The target is a putative pre-16S rRNA nuclease from Gammaproteobacteria.

Target sequence: MPEIKTVIGFDFGSKYIGVAVGQISPSLAQPLTSLTVKNGELPWEEIEQLLEIWSPDALVVGIPLNMDGTKQSITYLAQDFLMQLKNRFQLPVFPVDERLTTVEARSRLFAVGGYKALKKKSIDSIAAQLIVEMWLENQ

Starting minibinder sequence: SLAILQEFVEQDKEYVKSIKEKGIVFSLEEFRMDMGNMMLTFIVLVKAALDVDEDDLYNAQDKAVSIIENTKDKDEMAEKLIKLQEDFLKKYQ

Predicted structure:
């Protein structure tokens, strides 16, 4: 497997997909954008454009689980999204267990502009940023 | 789980209370930024922990911004934001 330097991370939702970029050294993640799922159709053209711009070495997808480790309906959709990314782009795609997101998120969130970030409706991309940060912490 | 999120809301209540009790003075702008961080944390945690209707989540985001922008009294702003958190979680009881 080639050395991973840059990743794109996704916070999958049935209506919106948050996107963030991360680098391993120095360990840093930044929100990018929010993509819209229209009529159940995933925004592949927009995803392709992001990958062309950022040229990531790997992708990261948050996998939402109940706290007891059981799956929700959105869990299966997120896993399907992960598999579609793998098949389309021929890049390594890593899952992130979002259960740690709920327990640790408070201690990991930064003063990323708070009110301004909330006003710009960047919640999905910030959630994706948290997912990337969690992945980076385990590298 | 809902219980963990309810605990985080109680922690936000305690935080707001502690600012007042310790006599910490924020400018209105600083307070708005701090309340924005509080609400951002809540929304991200809810999105990660619950299978939410994404439209409801964006509506909560819009309401939070409106409260922050349109409330000049710091105590009133905090009370409205905590109530917003509580009301949101009631949908998932």

All structures and outcomes described here come from computation, and none is an experimental measurement.

The D55H form of the binder is predicted to grip the target less tightly than the starting design, which remains the incumbent. The change swaps a helix 3 carboxylate for an imidazole. Neither design is placed reliably on the target, so contacts cannot explain the difference.

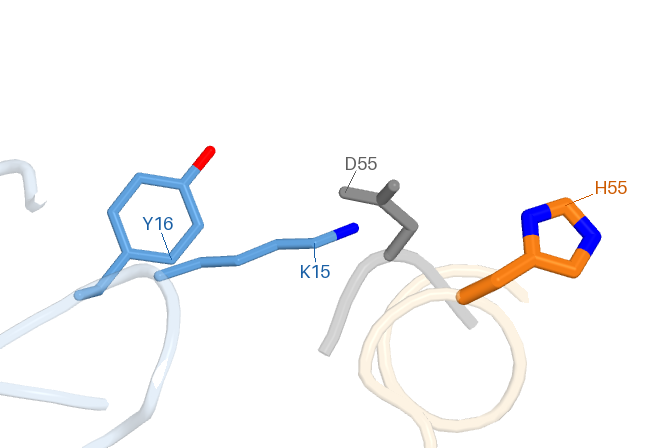
D55H is shown with target Lys15 and Tyr16, with the old side chain in gray, the new one in orange and target residues in blue. Each close-up shows one of several predicted models, with close polar atoms joined by dashes; the description keeps to bonds found in a majority of the models.

With K47H in helix 2 and E69W in helix 3, the binder is modelled to bind less readily. Two charged side chains become aromatic, but the binding mode stays uncertain and their effects cannot be separated. Neither is kept.

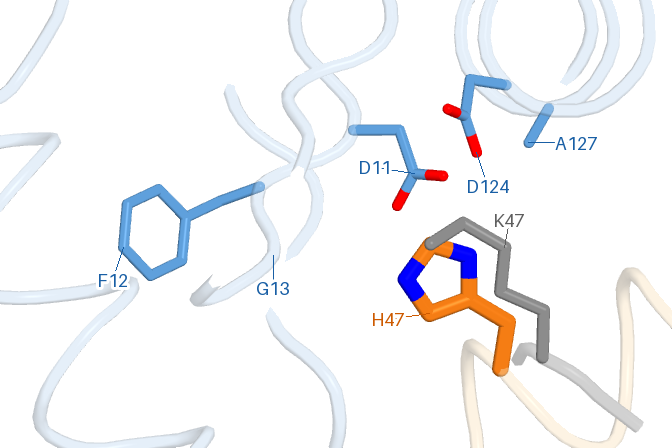
K47H is shown with target Asp11, Phe12, Gly13, Asp124 and Ala127.

D51P is expected to weaken binding and is set aside. Proline removes a charge and restricts the backbone of a binder loop, but there is again no dependable complex to interpret.

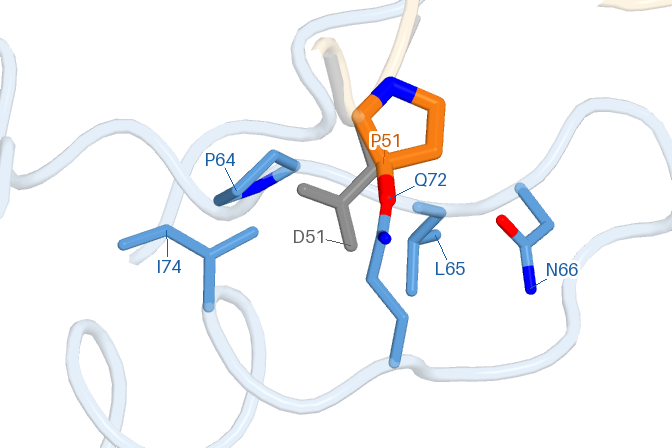
D51P is shown with target Pro64, Leu65, Asn66, Gln72 and Ile74, with the old binder superimposed on the new pose.

I43L is predicted to make the binder far more potent at binding than the incumbent, and it is carried forward. The complex now has a well-defined arrangement, with Leu43 of binder helix 2 resting against target Ile123. Leucine matches isoleucine in size but branches farther from the backbone, which may suit both the helix and this hydrophobic contact.

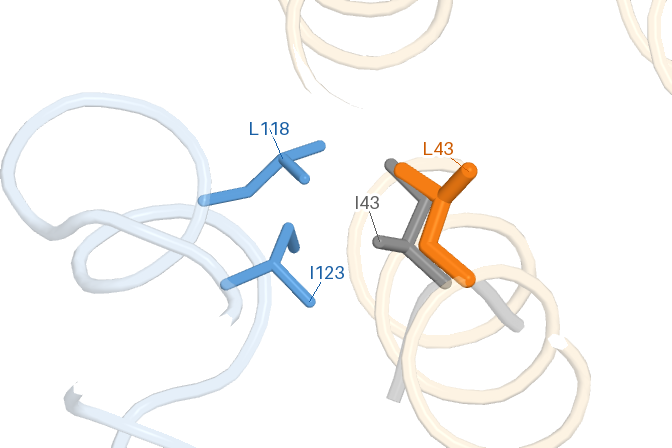
I43L is shown with target Leu118 and Ile123.

The Q11M variant is computed to hold the target less tightly and is dropped. In binder helix 1, Gln11 grazes target Thr102 and Arg106, whereas methionine grazes only Thr102. A nonpolar side chain probably suits these polar neighbours poorly, and a new hydrogen bond from binder Asp51 to target Ser73 does not compensate.

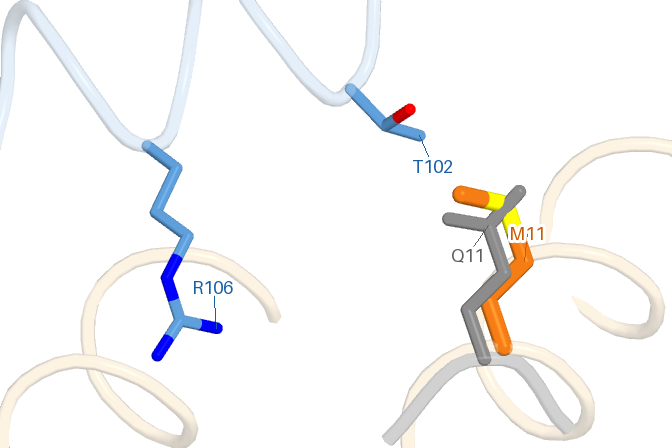
Q11M is shown with target Thr102 and Arg106.

Carrying D55P, the binder is predicted to bind less readily, so the incumbent stands. Binder Asp55 forms a salt bridge with target Lys15 and a hydrogen bond to target Tyr16. Proline makes neither, only brushing Tyr16, and binder Asp51 also loses its contact with target Ile74. The missing polar bonds are a plausible cause.

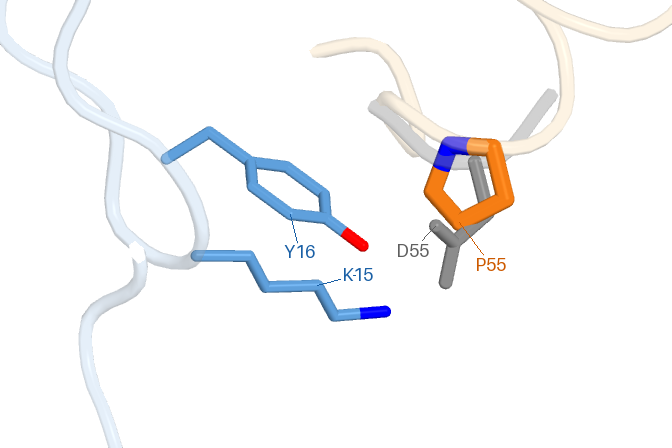
D55P is shown with target Lys15 and Tyr16.

Together, T41W and Y58W are expected to weaken binding greatly, and neither is retained. Thr41 of binder helix 2 sits against target Ala105, Arg106 and Leu109. Tyr58 of binder helix 3 lies against target Tyr16 and Ser122 and hydrogen-bonds to Ser34 and Asp124. With both tryptophans, the binder has no reliable placement. Crowding or lost hydrogen bonds could be responsible, but neither change is tested alone.

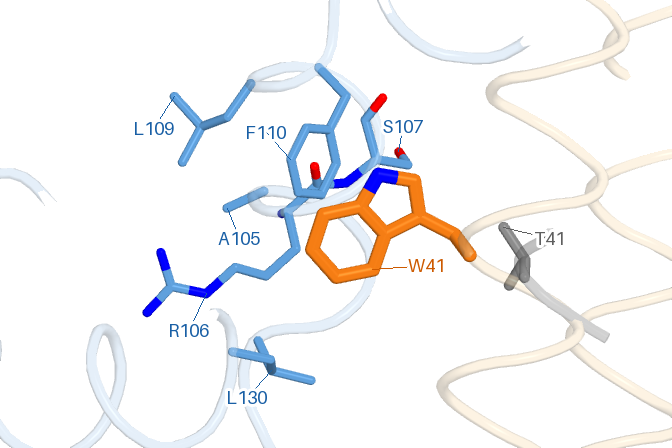
T41W is shown with target Ala105, Arg106, Ser107, Leu109, Phe110 and Leu130.

A64K leaves the binder far less potent at binding in the prediction and is discarded. Ala64 of binder helix 3 lightly touches target Leu118, and with lysine the docking becomes uncertain. A long, charged side chain is probably hard to accommodate beside this hydrophobic residue.

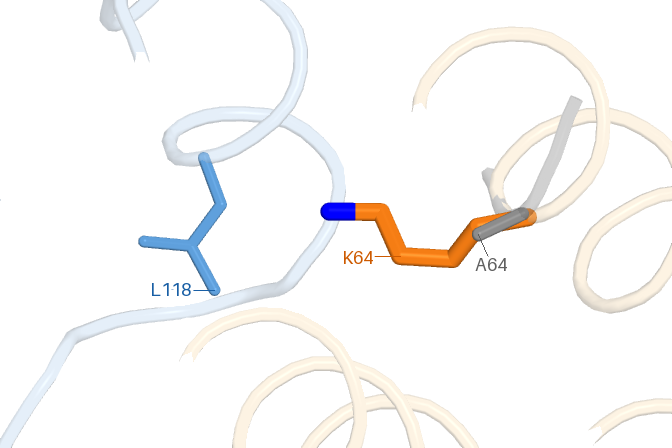
A64K is shown with target Leu118.

The S1Y form is modelled to grip the target much less tightly and is not kept. Ser1, at the binder's N terminus, only skims target Asn66 and Met67, yet the tyrosine variant has no dependable binding mode. Such marginal contacts do not explain so large an effect.

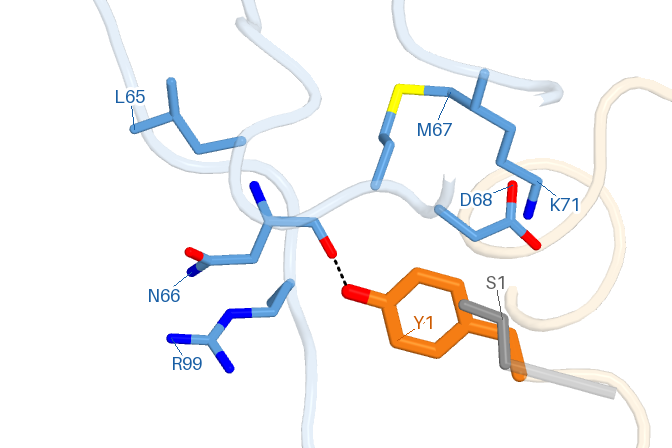
S1Y is shown with target Leu65, Asn66, Met67, Asp68, Lys71 and Arg99.

With L43Q, the binder is predicted to bind far less readily, so Leu43 stays. Glutamine puts a polar amide where leucine meets target Ile123, and the complex is no longer well defined. Taken with the isoleucine result, this suggests that the position needs both hydrophobicity and a suitable shape.

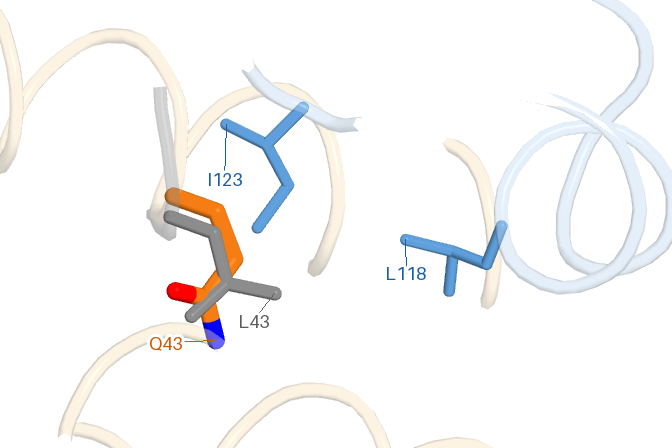
L43Q is shown with target Leu118 and Ile123.

Q11E is expected to improve binding and joins I43L in the incumbent. Where glutamine makes only glancing contacts, binder Glu11 presses against target Thr102, hydrogen-bonds to it and forms a salt bridge with target Arg106. Nearby, binder Glu7 gains contact with Thr102 and binder Phe8 gains a backbone hydrogen bond to Arg106, while binder Leu40 trades target Leu109 and Gly114 for Val112. Charge complementarity with the arginine likely explains why glutamate outranks both glutamine and methionine.

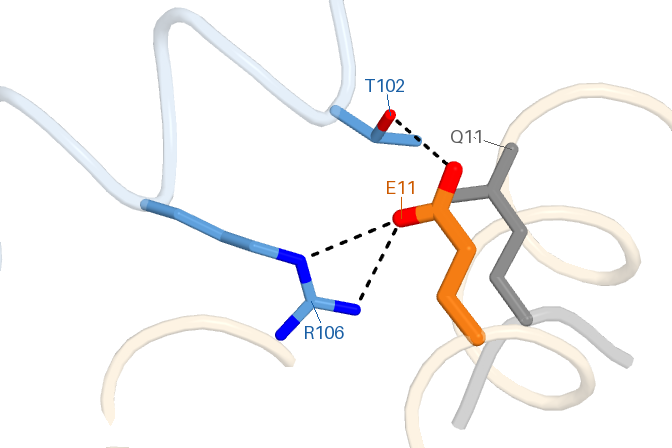
Q11E is shown with target Thr102 and Arg106.

M33D is computed to make the binder more potent at binding and is carried forward. Met33 of binder helix 2 lies against target Tyr115 and Lys116, whereas aspartate contacts Gly114 and hydrogen-bonds to the Tyr115 backbone. Here a target loop enters a helix, a setting where exposed backbone amides may favor a carboxylate. Binder Asn37 also gains a hydrogen bond to the backbone of target Gly113. Packing shifts as well, with binder Met39 and Val44 gaining contacts and Leu40, Tyr58 and Gln61 losing some.

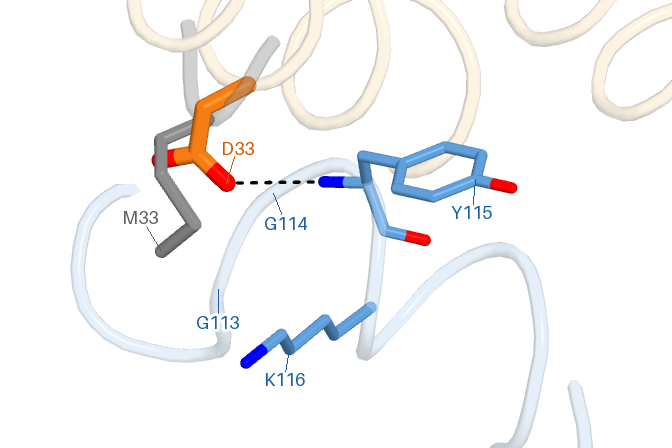
M33D is shown with target Gly113, Gly114, Tyr115 and Lys116.

The D33S variant is predicted to hold the target less tightly and is rejected. Serine scarcely reaches target Gly114 and Tyr115 and lacks aspartate's hydrogen bond to the backbone. The contacts just gained by binder Asn37, Met39 and Val44 disappear, although Tyr58 and Gln61 recover theirs. Polarity alone seems insufficient without more reach or a negative charge.

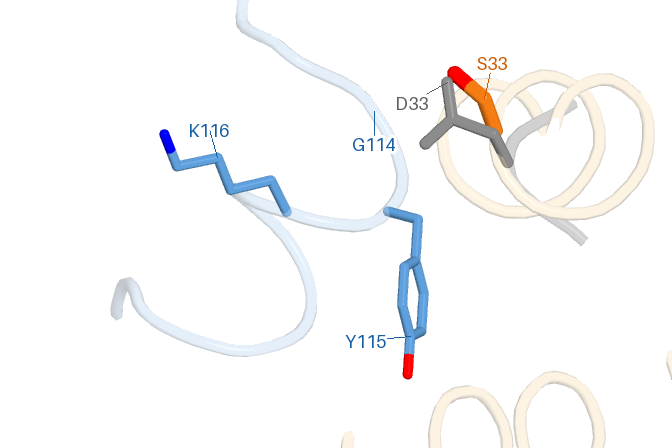
D33S is shown with target Gly114, Tyr115 and Lys116.

Bearing D12L, the binder is modelled to bind less readily, and the incumbent is unchanged. Asp12 of binder helix 1 forms a salt bridge with target Arg106, while leucine finds no lasting partner. Binder Glu7, Phe8 and Glu11 also lose contacts with target Thr102 or Arg106. New packing by binder Met38, Leu45 and Lys47 apparently cannot replace this network.

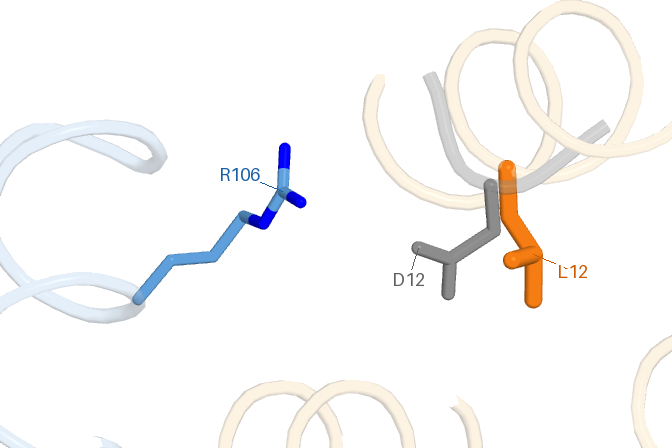
D12L is shown with target Arg106.

The combination of D33E and A64V is expected to improve binding, and both enter the incumbent. The longer binder Glu33 lies along target Gly114, Tyr115 and Lys116 and hydrogen-bonds to the backbone of each. Binder Val64, like alanine, only brushes target Leu118. Elsewhere, binder Leu40 gains packing with target Leu109 and Val112, and binder Tyr58 gains a hydrogen bond to target Ser34. Target Asp124 is relieved of the like charge of binder Glu54 but loses its salt bridge with binder Lys47, and binder Met39 leaves target Leu118. The added backbone bonds may contribute, but neither change can be credited alone.

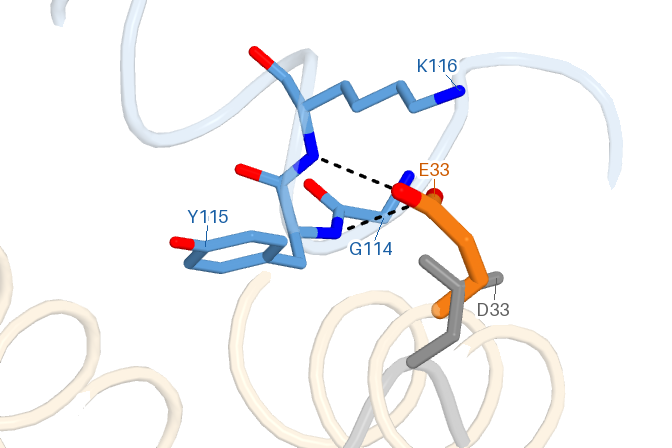
D33E is shown with target Gly114, Tyr115 and Lys116.

K47Y is predicted to leave the binder far less potent at binding and is not adopted. Binder Lys47 forms a salt bridge with target Asp11. Tyrosine hydrogen-bonds to that aspartate and packs against it and target Ala127, but offers no positive charge. Binder Ile4 gains contact with target Met67, while binder Glu7, Phe8 and Glu11 lose contacts with target Thr102 or Arg106. Both the lost charge pair and the disturbance of helix 1 may matter.

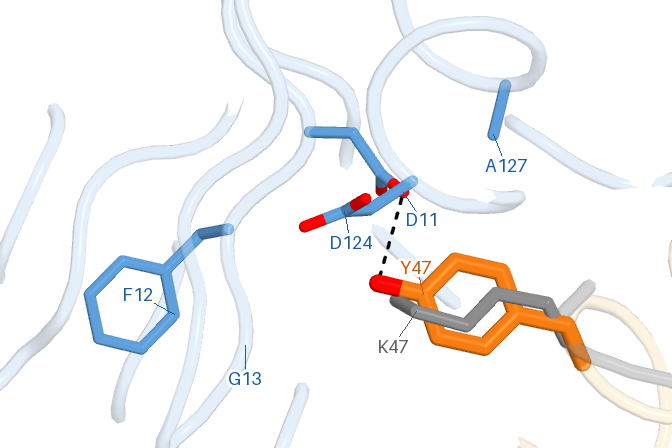
K47Y is shown with target Asp11, Phe12, Gly13, Asp124 and Ala127.

The L57F form is computed to grip the target much less tightly and is dropped. Leu57 of binder helix 3 only grazes target Ile123, whereas phenylalanine packs against it. Other contacts appear, including a salt bridge from binder Lys47 to target Asp124. However, binder Asp53 loses its salt bridge with target Lys15, and binder Leu45 and Glu54 lose packing with target Ala105 and Tyr16, respectively. The larger ring may gain its contact by displacing neighbouring parts of the interface.

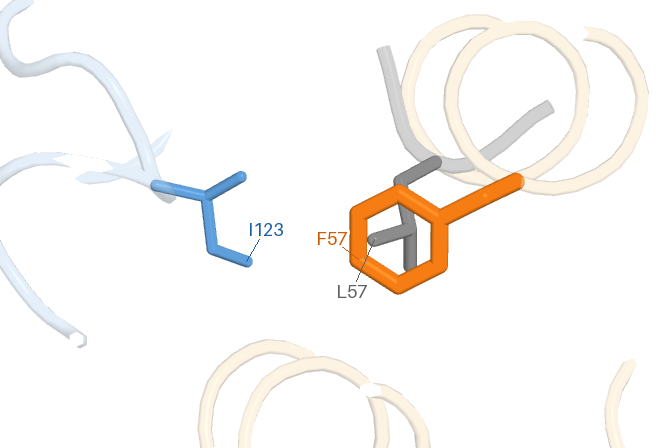
L57F is shown with target Ile123.

The best design overall carries Q11E, M33E, I43L and A64V relative to the start. It has a confidently modelled interface and is predicted to bind far better than the starting design.

Final sequence: SLAILQEFVEEDKEYVKSIKEKGIVFSLEEFREDMGNMMLTFLVLVKAALDVDEDDLYNAQDKVVSIIENTKDKDEMAEKLIKLQEDFLKKYQ

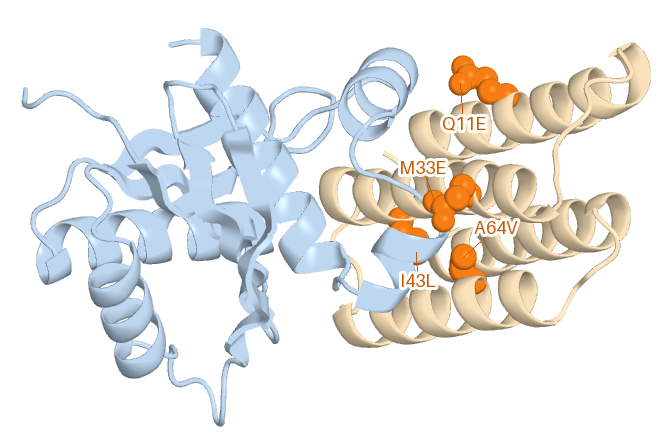
The whole final complex is shown with the target in pale blue, the binder in pale orange and the side chains that differ from the start as orange spheres.

The predictions favor a binder with a closely fitted hydrophobic centre flanked by acidic side chains. At binder position 43, leucine against target Ile123 is strongly preferred to isoleucine or glutamine. Binder Leu40, Thr41, Val44 and Leu45 extend this packing over a target surface that includes Ala105, Leu109 and Ile126. Around it, the favored binder residues are Glu11 and Asp12 for target Arg106, Asp55 for target Lys15 and Tyr16, and a carboxylate at position 33 for the target backbone around Tyr115. Binder position 47, facing target Asp11, does best with a positive charge, supplied by lysine.

The predictions disfavor replacing these charged residues with neutral ones, and they disfavor proline at binder position 51 or 55. Binder position 64 accommodates a small nonpolar residue but not lysine. Added aromatic bulk also fares poorly at binder positions 1, 47 and 57, and at 41 and 58 together, even where the new ring makes contacts of its own.